# Changing a nanobody against formate dehydrogenase subunit delta

The target is formate dehydrogenase subunit delta from Spongiibacteraceae.

Target sequence: MTNVTTNTLDSAEHLVRMANSIAENLRHGASSDSDAAQQVAHHLRRFWAGSMKTQLKQYVLAGGQGLSDVARQAIDLIG

Starting nanobody, numbered sequentially along the chain: EVQLVESGGGLVQAGDSLRLSCTASGRISSTSVTAWFRQAPGKEREFVSVIISFINYTDYADSVRGRFSISADSAKNTVYLQMNSLKPEDTAVYYCAVLQDYGSMTDDFEGSFDHWGQGTQVTVSS

This is the structural model for those sequences.
């Protein structure tokens, strides 16, 4: 990770941690990872600004390091 | 319209504990973000801790993880920072900051915050 890539990852770090936390919280009440991912996707569509969703999608395209499986699935679902 | 007042700072010995409070006057959204930042003399301001009660999220800078704890009392419009096992390097002015809508956070995390307190001095002596 270079300074440019590191700055991008550092800037997105809070978004990644928030997405993972939301995924963990919603997984507790879900019947499966797939069900949890749908609930996380619904939350992101409802509450996150377009710029936040775009940043997180771009982060996934760059490799998505640190995202939980459920969080990654949710980001894929929001398109 | 929102005003933030930090309190609880002071002079303590290394190893002591201290609890900071950040009380908001005015309207605070249910989706608000509250964070603590600190600035030591001659250094850039740095992130310390964040709470977003709406999504049950807290996080900490690596330098304070395991020693500091952030919590909220929504009835009092107050966020607390419990600081345990204090070290001289924790000496700084501590600022609380609020972003009214967590969904508006940008890639400039610190720059996203709309409202800032005046700060409270914490000094940790050997």
């Amino acid at each position: 990770m270079t300074n440019v890539t590191t700055n991008t990852l550092d800037s997105a770090e809070h978004l990644v941690r928030m997405a993972n936390s939301i995924a963990e919280n919603l997984r507790h009440g879900a019947s499966s990872d797939s069900d949890a991912a749908q609930q996380v996707a619904h939350h992101l569509r409802r509450f996150w600004a377009g710029s936040m969703k775009t940043q997180l999608k771009q982060y996934v395209l760059a490799g998505g390091q640190g995202l939980s499986d459920v969080a990654r699935q949710a980001i894929d679902l929001i398109g | 319209e929102v005003q933030l007042v930090e309190s609880g700072g002071g002079l303590v010995q290394a190893g002591d504990s201290l609890r900071l409070s950040c009380t908001a006057s005015g309207r605070i959204s249910s989706t608000s973000v509250t964070a603590w930042f600190r600035q030591a003399p001659g250094k850039e301001r740095e992130f310390v801790s964040v709470i977003i009660s709406f999504i049950n999220y807290t996080d900490y800078a690596d330098s304070v993880r395991g020693r500091f704890s952030i919590s909220a009392d929504s009835a009092k419009n107050t966020v607390y920072l419990q600081m345990n096992s204090l070290k001289p390097e924790d000496t700084a002015v501590y600022y609380c900051a609020v972003l009214q809508d967590y969904g508006s956070m940008t890639d400039d995390f610190e720059g996203s915050f709309d409202h800032w307190g005046q700060g409270t001095q914490v000094t940790v002596s050997s």

All structures and binding effects described here are computed, not measured.

## Isoleucine 55 to proline

The binder's Ile55, in the CDR2 loop, rests against target Met18 and Ile22 and makes a backbone hydrogen bond to Asn25. The proline variant is one to drop: it is predicted to bind far worse than the starting design, which remains the current lead.

No reliable bound arrangement emerges. Proline restricts the backbone and lacks an amide hydrogen, so it may disturb both the packing and the hydrogen bond.

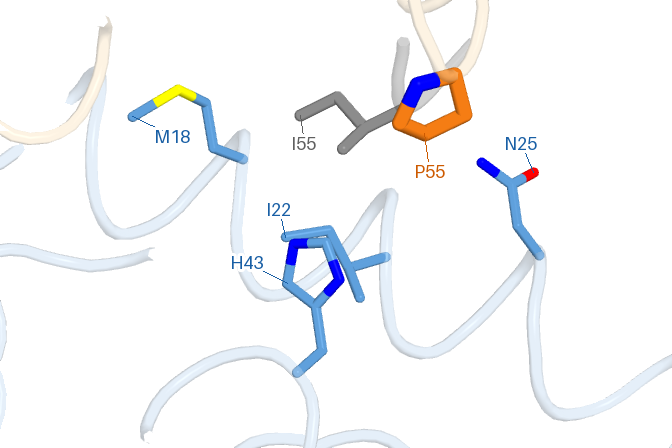
Isoleucine 55 to proline, overlaid on the earlier pose, with the old side chain gray, the new one orange, and target Met18, Ile22, Asn25 and His43 blue. In every panel, a dashed line is a polar contact in that particular model; the text counts only contacts that most of the models share.

## Tyrosine 102 to tryptophan

In the binder's CDR3, Tyr102 lies against target Met18, Phe47 and Trp48 and hydrogen bonds to His43 and Trp48. The predicted consequence of tryptophan is greatly weakened binding.

Where this variant sits is uncertain. Tryptophan is aromatic too, but being larger and lacking the hydroxyl, it probably cannot reproduce tyrosine's fit and hydrogen bonds.

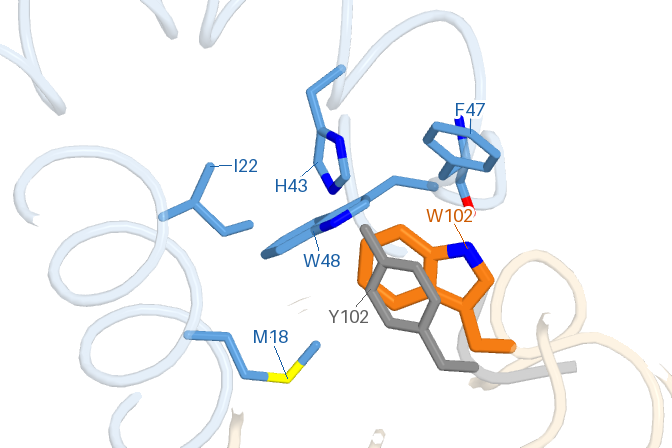
Tyrosine 102 to tryptophan, with target Met18, Ile22, His43, Phe47 and Trp48.

## Isoleucine 52 to lysine and phenylalanine 109 to glutamate

The binder's Ile52, in CDR2, contacts target Met18, while its Phe109, in CDR3, contacts target His14. The computed outcome of the pair is a strongly destabilized complex.

The variant has no convincing placement. Burying a charge costs favorable interactions with water, which could count against either change, but their effects cannot be separated.

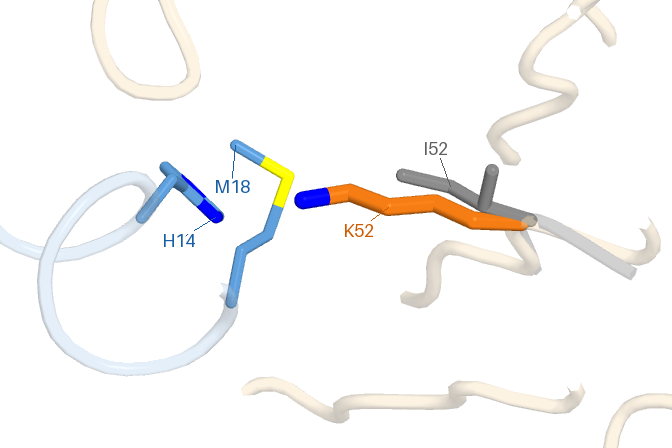
Isoleucine 52 to lysine, overlaid on the earlier pose, with target His14 and Met18.

## Glycine 103 to phenylalanine

Gly103 in CDR3 shares a backbone-to-backbone hydrogen bond with Ala49, in a target loop. Introducing phenylalanine sharply lowers the binder's predicted affinity.

The new contacts cannot be assigned with confidence. Where two backbones approach this closely, there is probably too little room for a large ring.

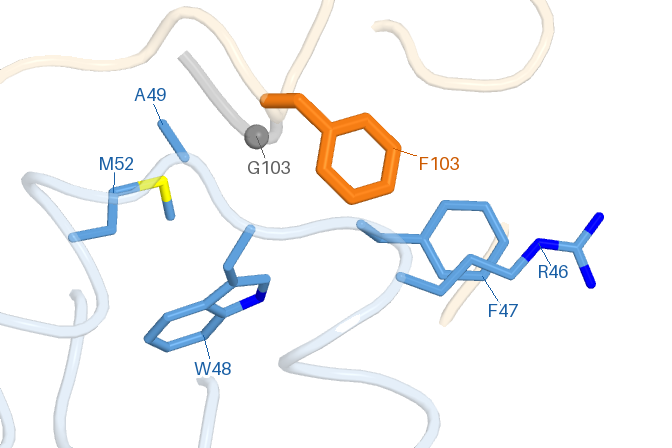
Glycine 103 to phenylalanine, overlaid on the earlier pose, with target Phe47, Trp48 and Ala49.

## Aspartate 108 to proline

Asp108 in CDR3 has no lasting contact with the target. The proline variant is a keeper: it is predicted to bind better and becomes the current lead.

Pro108 only grazes target Ser11, but two hydrogen bonds appear elsewhere: a backbone bond between binder Asn56 and target Ser21, and one between binder Asp59 and target His14. Proline's own contact hardly explains the gain, which may come from reshaping the loop or removing a charge.

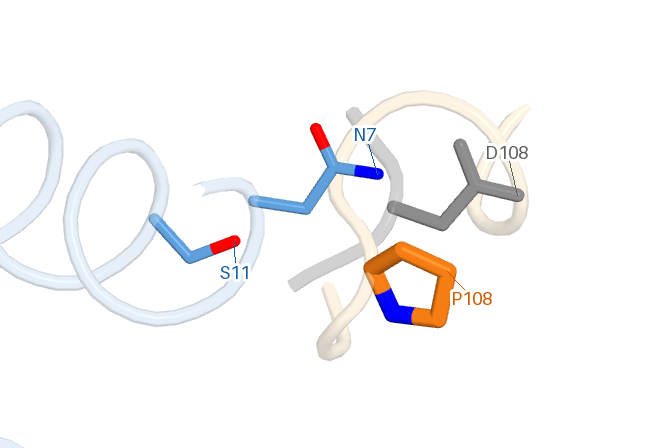
Aspartate 108 to proline, with target Asn7 and Ser11.

## Tyrosine 57 to leucine

In the current lead, Tyr57 of CDR2 lies across Arg17 and Met18 on a target helix. The expected consequence of leucine is much weaker binding.

No trustworthy pose results. Leucine is hydrophobic, but its branched side chain probably cannot cover this surface as a flat ring does.

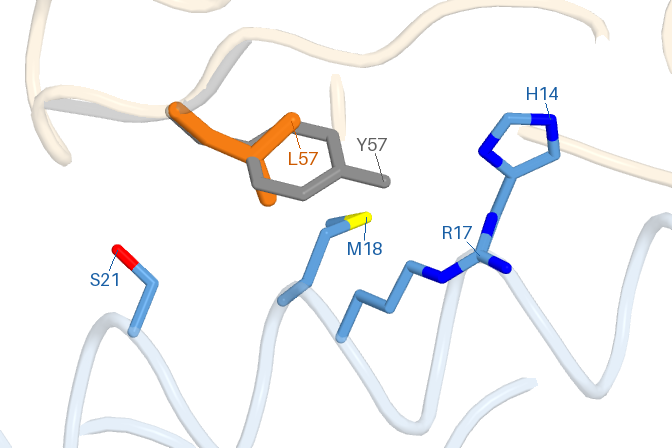
Tyrosine 57 to leucine, overlaid on the earlier pose, with target His14, Arg17, Met18 and Ser21.

## Tyrosine 57 to lysine

Lysine now replaces the same binder ring over target Arg17 and Met18. The modelled outcome is a far less stable complex.

The binding geometry is again unresolved. Lysine gives up the ring and would bring a positive charge near target Arg17, both plausible penalties.

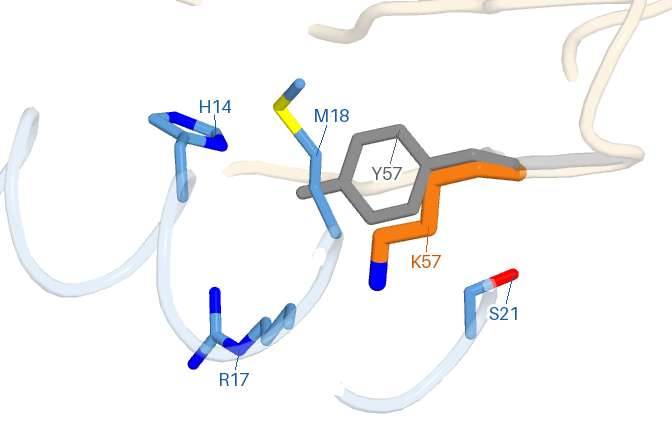
Tyrosine 57 to lysine, overlaid on the earlier pose, with target His14, Arg17, Met18 and Ser21.

## Isoleucine 52 to tyrosine and phenylalanine 109 to isoleucine

Binder Ile52 now only brushes target Met18, while binder Phe109 still leans on target His14. Introducing tyrosine and isoleucine greatly lowers the computed affinity.

There is no dependable structure to inspect. Tyrosine may crowd position 52, isoleucine may be a poor substitute for the ring at 109, or both.

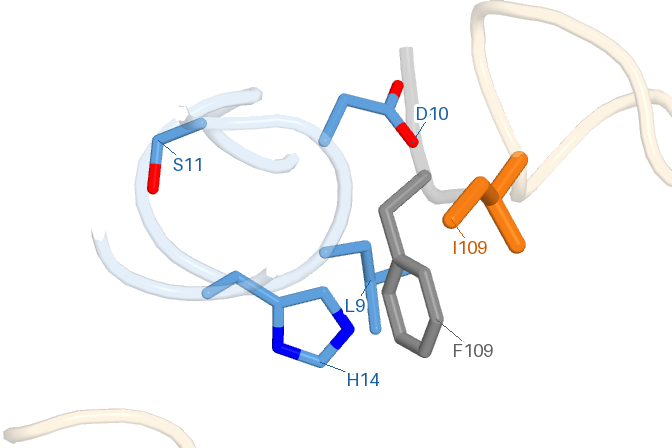
Phenylalanine 109 to isoleucine, with target Leu9, Asp10, Ser11 and His14.

## Aspartate 107 to serine

Asp107 in CDR3 makes only glancing contact with target Ser11 and Gln55. The serine variant is predicted to bind better, so Ser107 joins Pro108 in the current lead.

Ser107 lightly touches target Ser11 and Met52, and its neighbor Thr106 now settles against target Ala49. A small, neutral side chain may be easier than a charged one to accommodate at the edge of the interface.

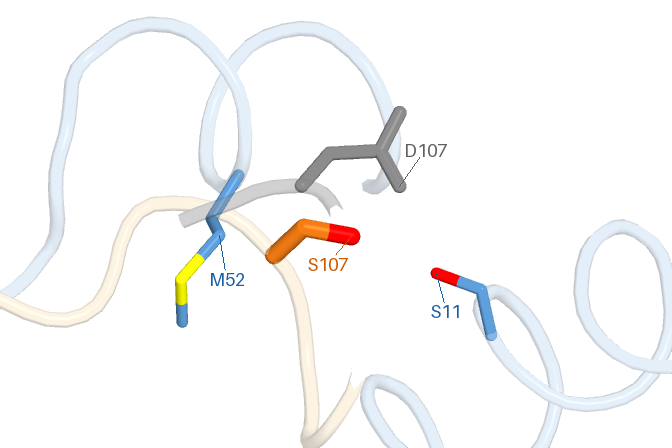
Aspartate 107 to serine, with the old binder overlaid on the new pose beside target Ser11 and Met52.

## Asparagine 56 to lysine and tyrosine 102 to isoleucine

Asn56 in CDR2 skims target Ser21. Binder Tyr102 nestles among target Met18, His43, Phe47 and Trp48, hydrogen bonding to His43 and Trp48. The predicted consequence of changing both is severely weakened binding.

The variant cannot be placed reliably. Losing tyrosine's ring and hydroxyl seems the likelier cause, although lysine may contribute.

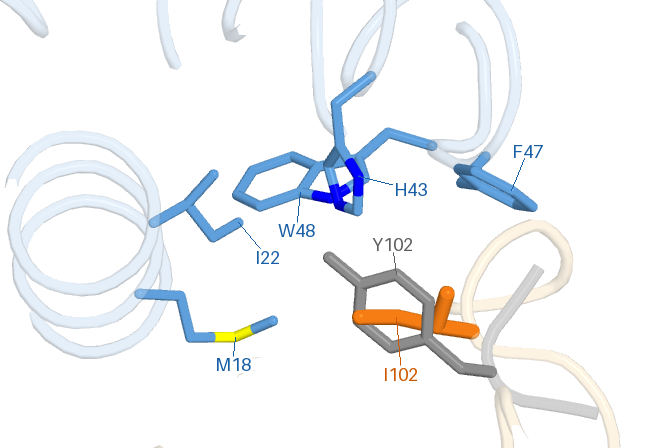
Tyrosine 102 to isoleucine, with target Met18, Ile22, His43, Phe47 and Trp48.

## Phenylalanine 54 to proline and aspartate 59 to isoleucine

In CDR2, Phe54 presses against target His43 and Phe47. Binder Asp59 sits against target His14 and Arg17, with a hydrogen bond to the first and a salt bridge to the second. The computed outcome is a greatly destabilized complex.

No clear pose emerges. One change removes an aromatic surface and the other a charge pair, and either might account for the loss.

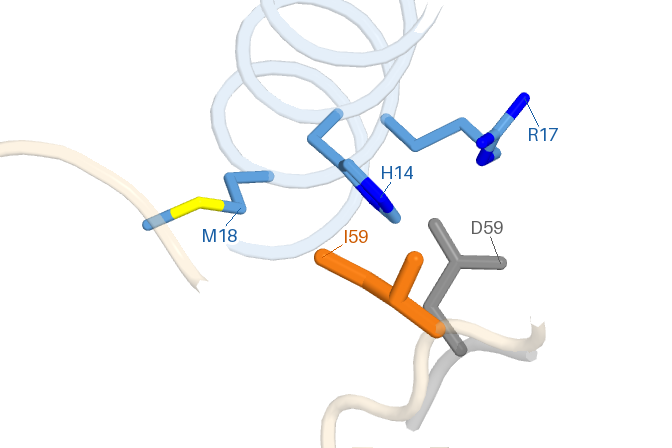
Aspartate 59 to isoleucine, overlaid on the earlier pose, with target His14, Arg17 and Met18.

## Aspartate 59 to asparagine

Here binder Asp59, the partner of target His14 and Arg17, changes alone to a neutral residue of similar shape. Introducing asparagine lowers predicted affinity by a large margin.

Asn59 keeps the hydrogen bond and packing with target His14 but loses its hold on Arg17. The binder shifts, bringing its Ile52 against target Met18 and parting its Thr106 from target Ala49 and Ser51. So large an effect from so conservative a change suggests that the salt bridge matters.

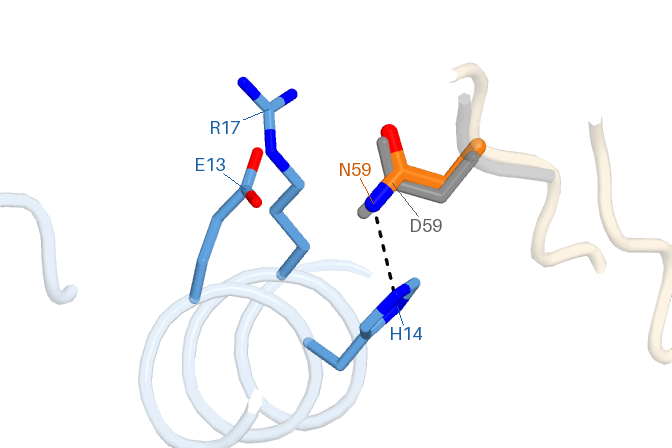
Aspartate 59 to asparagine, with target Glu13, His14 and Arg17.

## Aspartate 59 to serine and glycine 103 to asparagine

The current lead retains Asp59, bonded to target His14 and Arg17, and its Gly103 just reaches target Phe47. The serine and asparagine variant is dropped, with far worse binding expected.

Its contacts are uncertain. Serine cannot form the salt bridge, which fits the previous result, while asparagine's effect at 103 remains unknown.

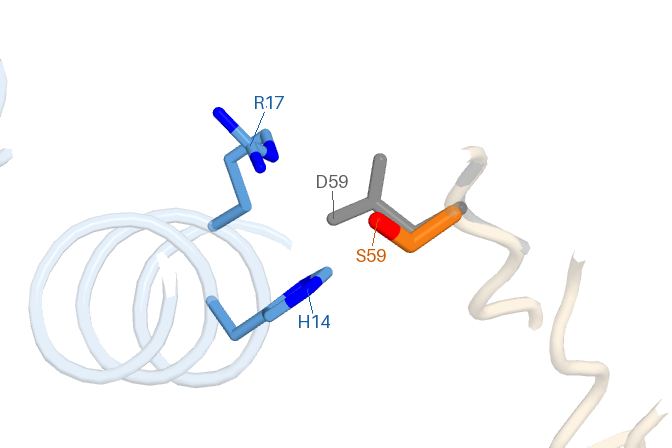
Aspartate 59 to serine, overlaid on the earlier pose, with target His14 and Arg17.

## Tyrosine 57 to phenylalanine and methionine 105 to tyrosine

Binder Tyr57 now covers target Arg17, Met18 and Ser21 and hydrogen bonds to His14. Met105 in CDR3 contacts target Met18 and Met52. The predicted consequence of the pair is strengthened binding, and both changes enter the current lead.

Phe57 lies against target His14, Arg17, Met18 and Ser21, while Tyr105 contacts target Met18 and supplies a hydrogen bond to His14. The pose shifts: the binder's framework Phe47 moves from target His14 to Leu9, and its Thr106 leaves target Ala49. The pair seems to preserve the ring at 57 while handing the hydrogen bond to 105, though neither change can be credited alone.

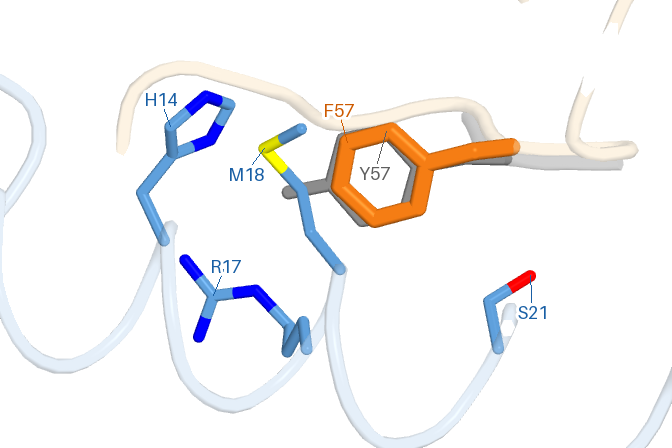
Tyrosine 57 to phenylalanine, with target His14, Arg17, Met18 and Ser21.

## Tyrosine 105 to alanine

This change trims the binder side chain that bonds to target His14 and rests on Met18. The modelled outcome is a much less stable complex.

Ala105 makes only faint contact with target Ala49. As the binder moves, its Phe47, Phe57 and Tyr102 lose their packing with target Leu9, His14 and His43, respectively. Tyr105 therefore appears to help position the wider interface.

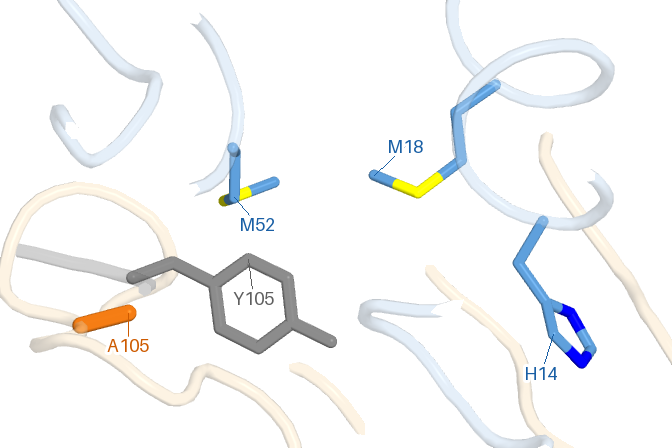
Tyrosine 105 to alanine, with target His14, Met18 and Met52.

## Glycine 103 to alanine and proline 108 to valine

Binder Gly103 grazes target Phe47, and binder Pro108 by now rests on target Leu9 and His14. Introducing alanine and valine raises predicted affinity, making this variant the current lead.

Ala103 makes fuller contact with target Phe47, while Val108 keeps proline's partners. A methyl group may fill a space too small for phenylalanine, and proline's rigidity seems unnecessary at 108. Either change or both could produce the gain.

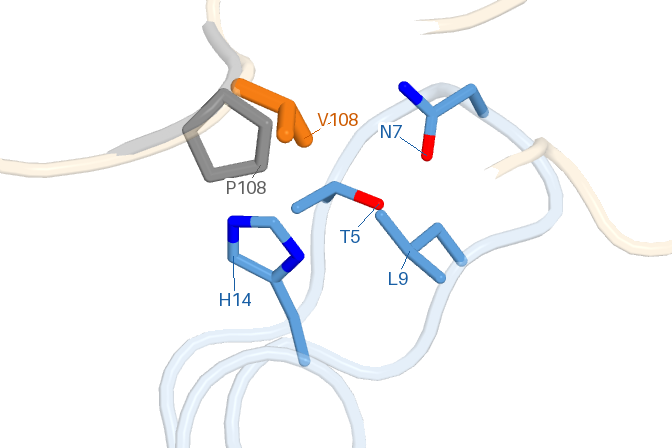
Proline 108 to valine, with target Thr5, Asn7, Leu9 and His14.

## Phenylalanine 54 to methionine and tyrosine 105 to asparagine

Binder Phe54 meets target His43 and Phe47, while binder Tyr105 bonds to target His14 and lies against Met18 and Met52. The methionine and asparagine variant is set aside: it is predicted to bind far worse.

No credible pose is found. Both rings are gone, and asparagine is probably too short to replace tyrosine's contacts, but methionine's share of the loss is unknown.

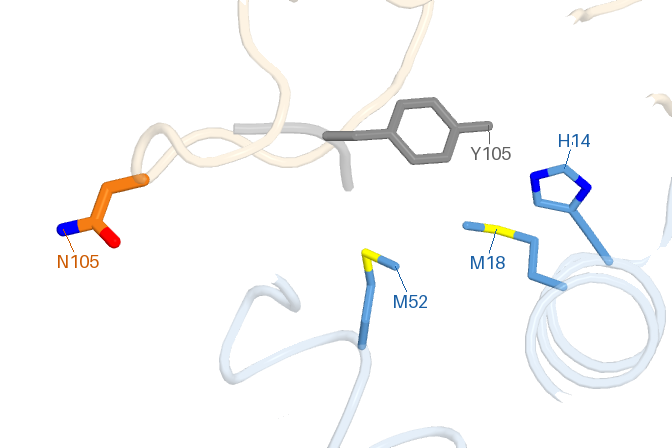
Tyrosine 105 to asparagine, overlaid on the earlier pose, with target His14, Met18 and Met52.

## What this target wants from a binder

The best design carries tyrosine 57 to phenylalanine, glycine 103 to alanine, methionine 105 to tyrosine, aspartate 107 to serine and aspartate 108 to valine. It is predicted to bind far better than the starting nanobody, with a confidently modelled interface.

Final sequence: EVQLVESGGGLVQAGDSLRLSCTASGRISSTSVTAWFRQAPGKEREFVSVIISFINFTDYADSVRGRFSISADSAKNTVYLQMNSLKPEDTAVYYCAVLQDYASYTSVFEGSFDHWGQGTQVTVSS

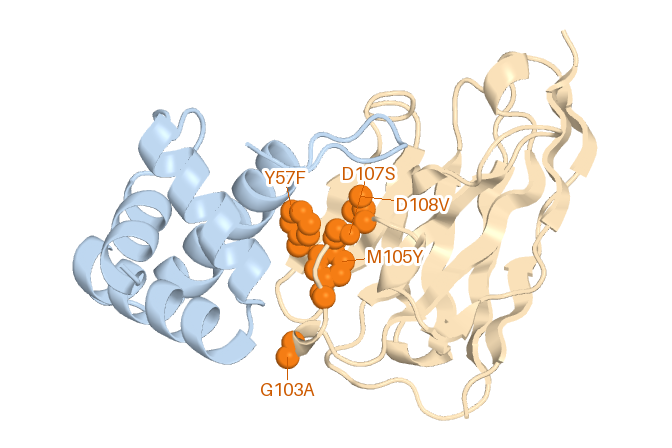
The whole final complex, with the target pale blue, the binder pale orange and side chains that differ from the start shown as orange spheres.

The predictions favor aromatic side chains against the target's helices. Binder Phe57 covers target His14, Arg17, Met18 and Ser21, and binder Tyr105 bonds to target His14 while contacting Met18 and Met52. The binder's Phe54 and Tyr102 meet target His43 and Phe47, with the tyrosine adding hydrogen bonds to target His43 and Trp48.

Around these rings, the predictions favor a negative charge at binder position 59, facing target Arg17, and isoleucine at 55, with its backbone free to hydrogen bond. In CDR3 they favor modest, uncharged residues at 103, 107 and 108, although Ala103 and Val108 are supported only as a pair.

They argue against proline at binder position 55, leucine or lysine at 57, a neutral residue at 59, tryptophan at 102, a bulky ring at 103 and a very small side chain at 105. The binder's Ile52, Phe54, Asn56 and Phe109 are changed only in unfavorable pairs, so keeping them is prudent, though the need for each is untested.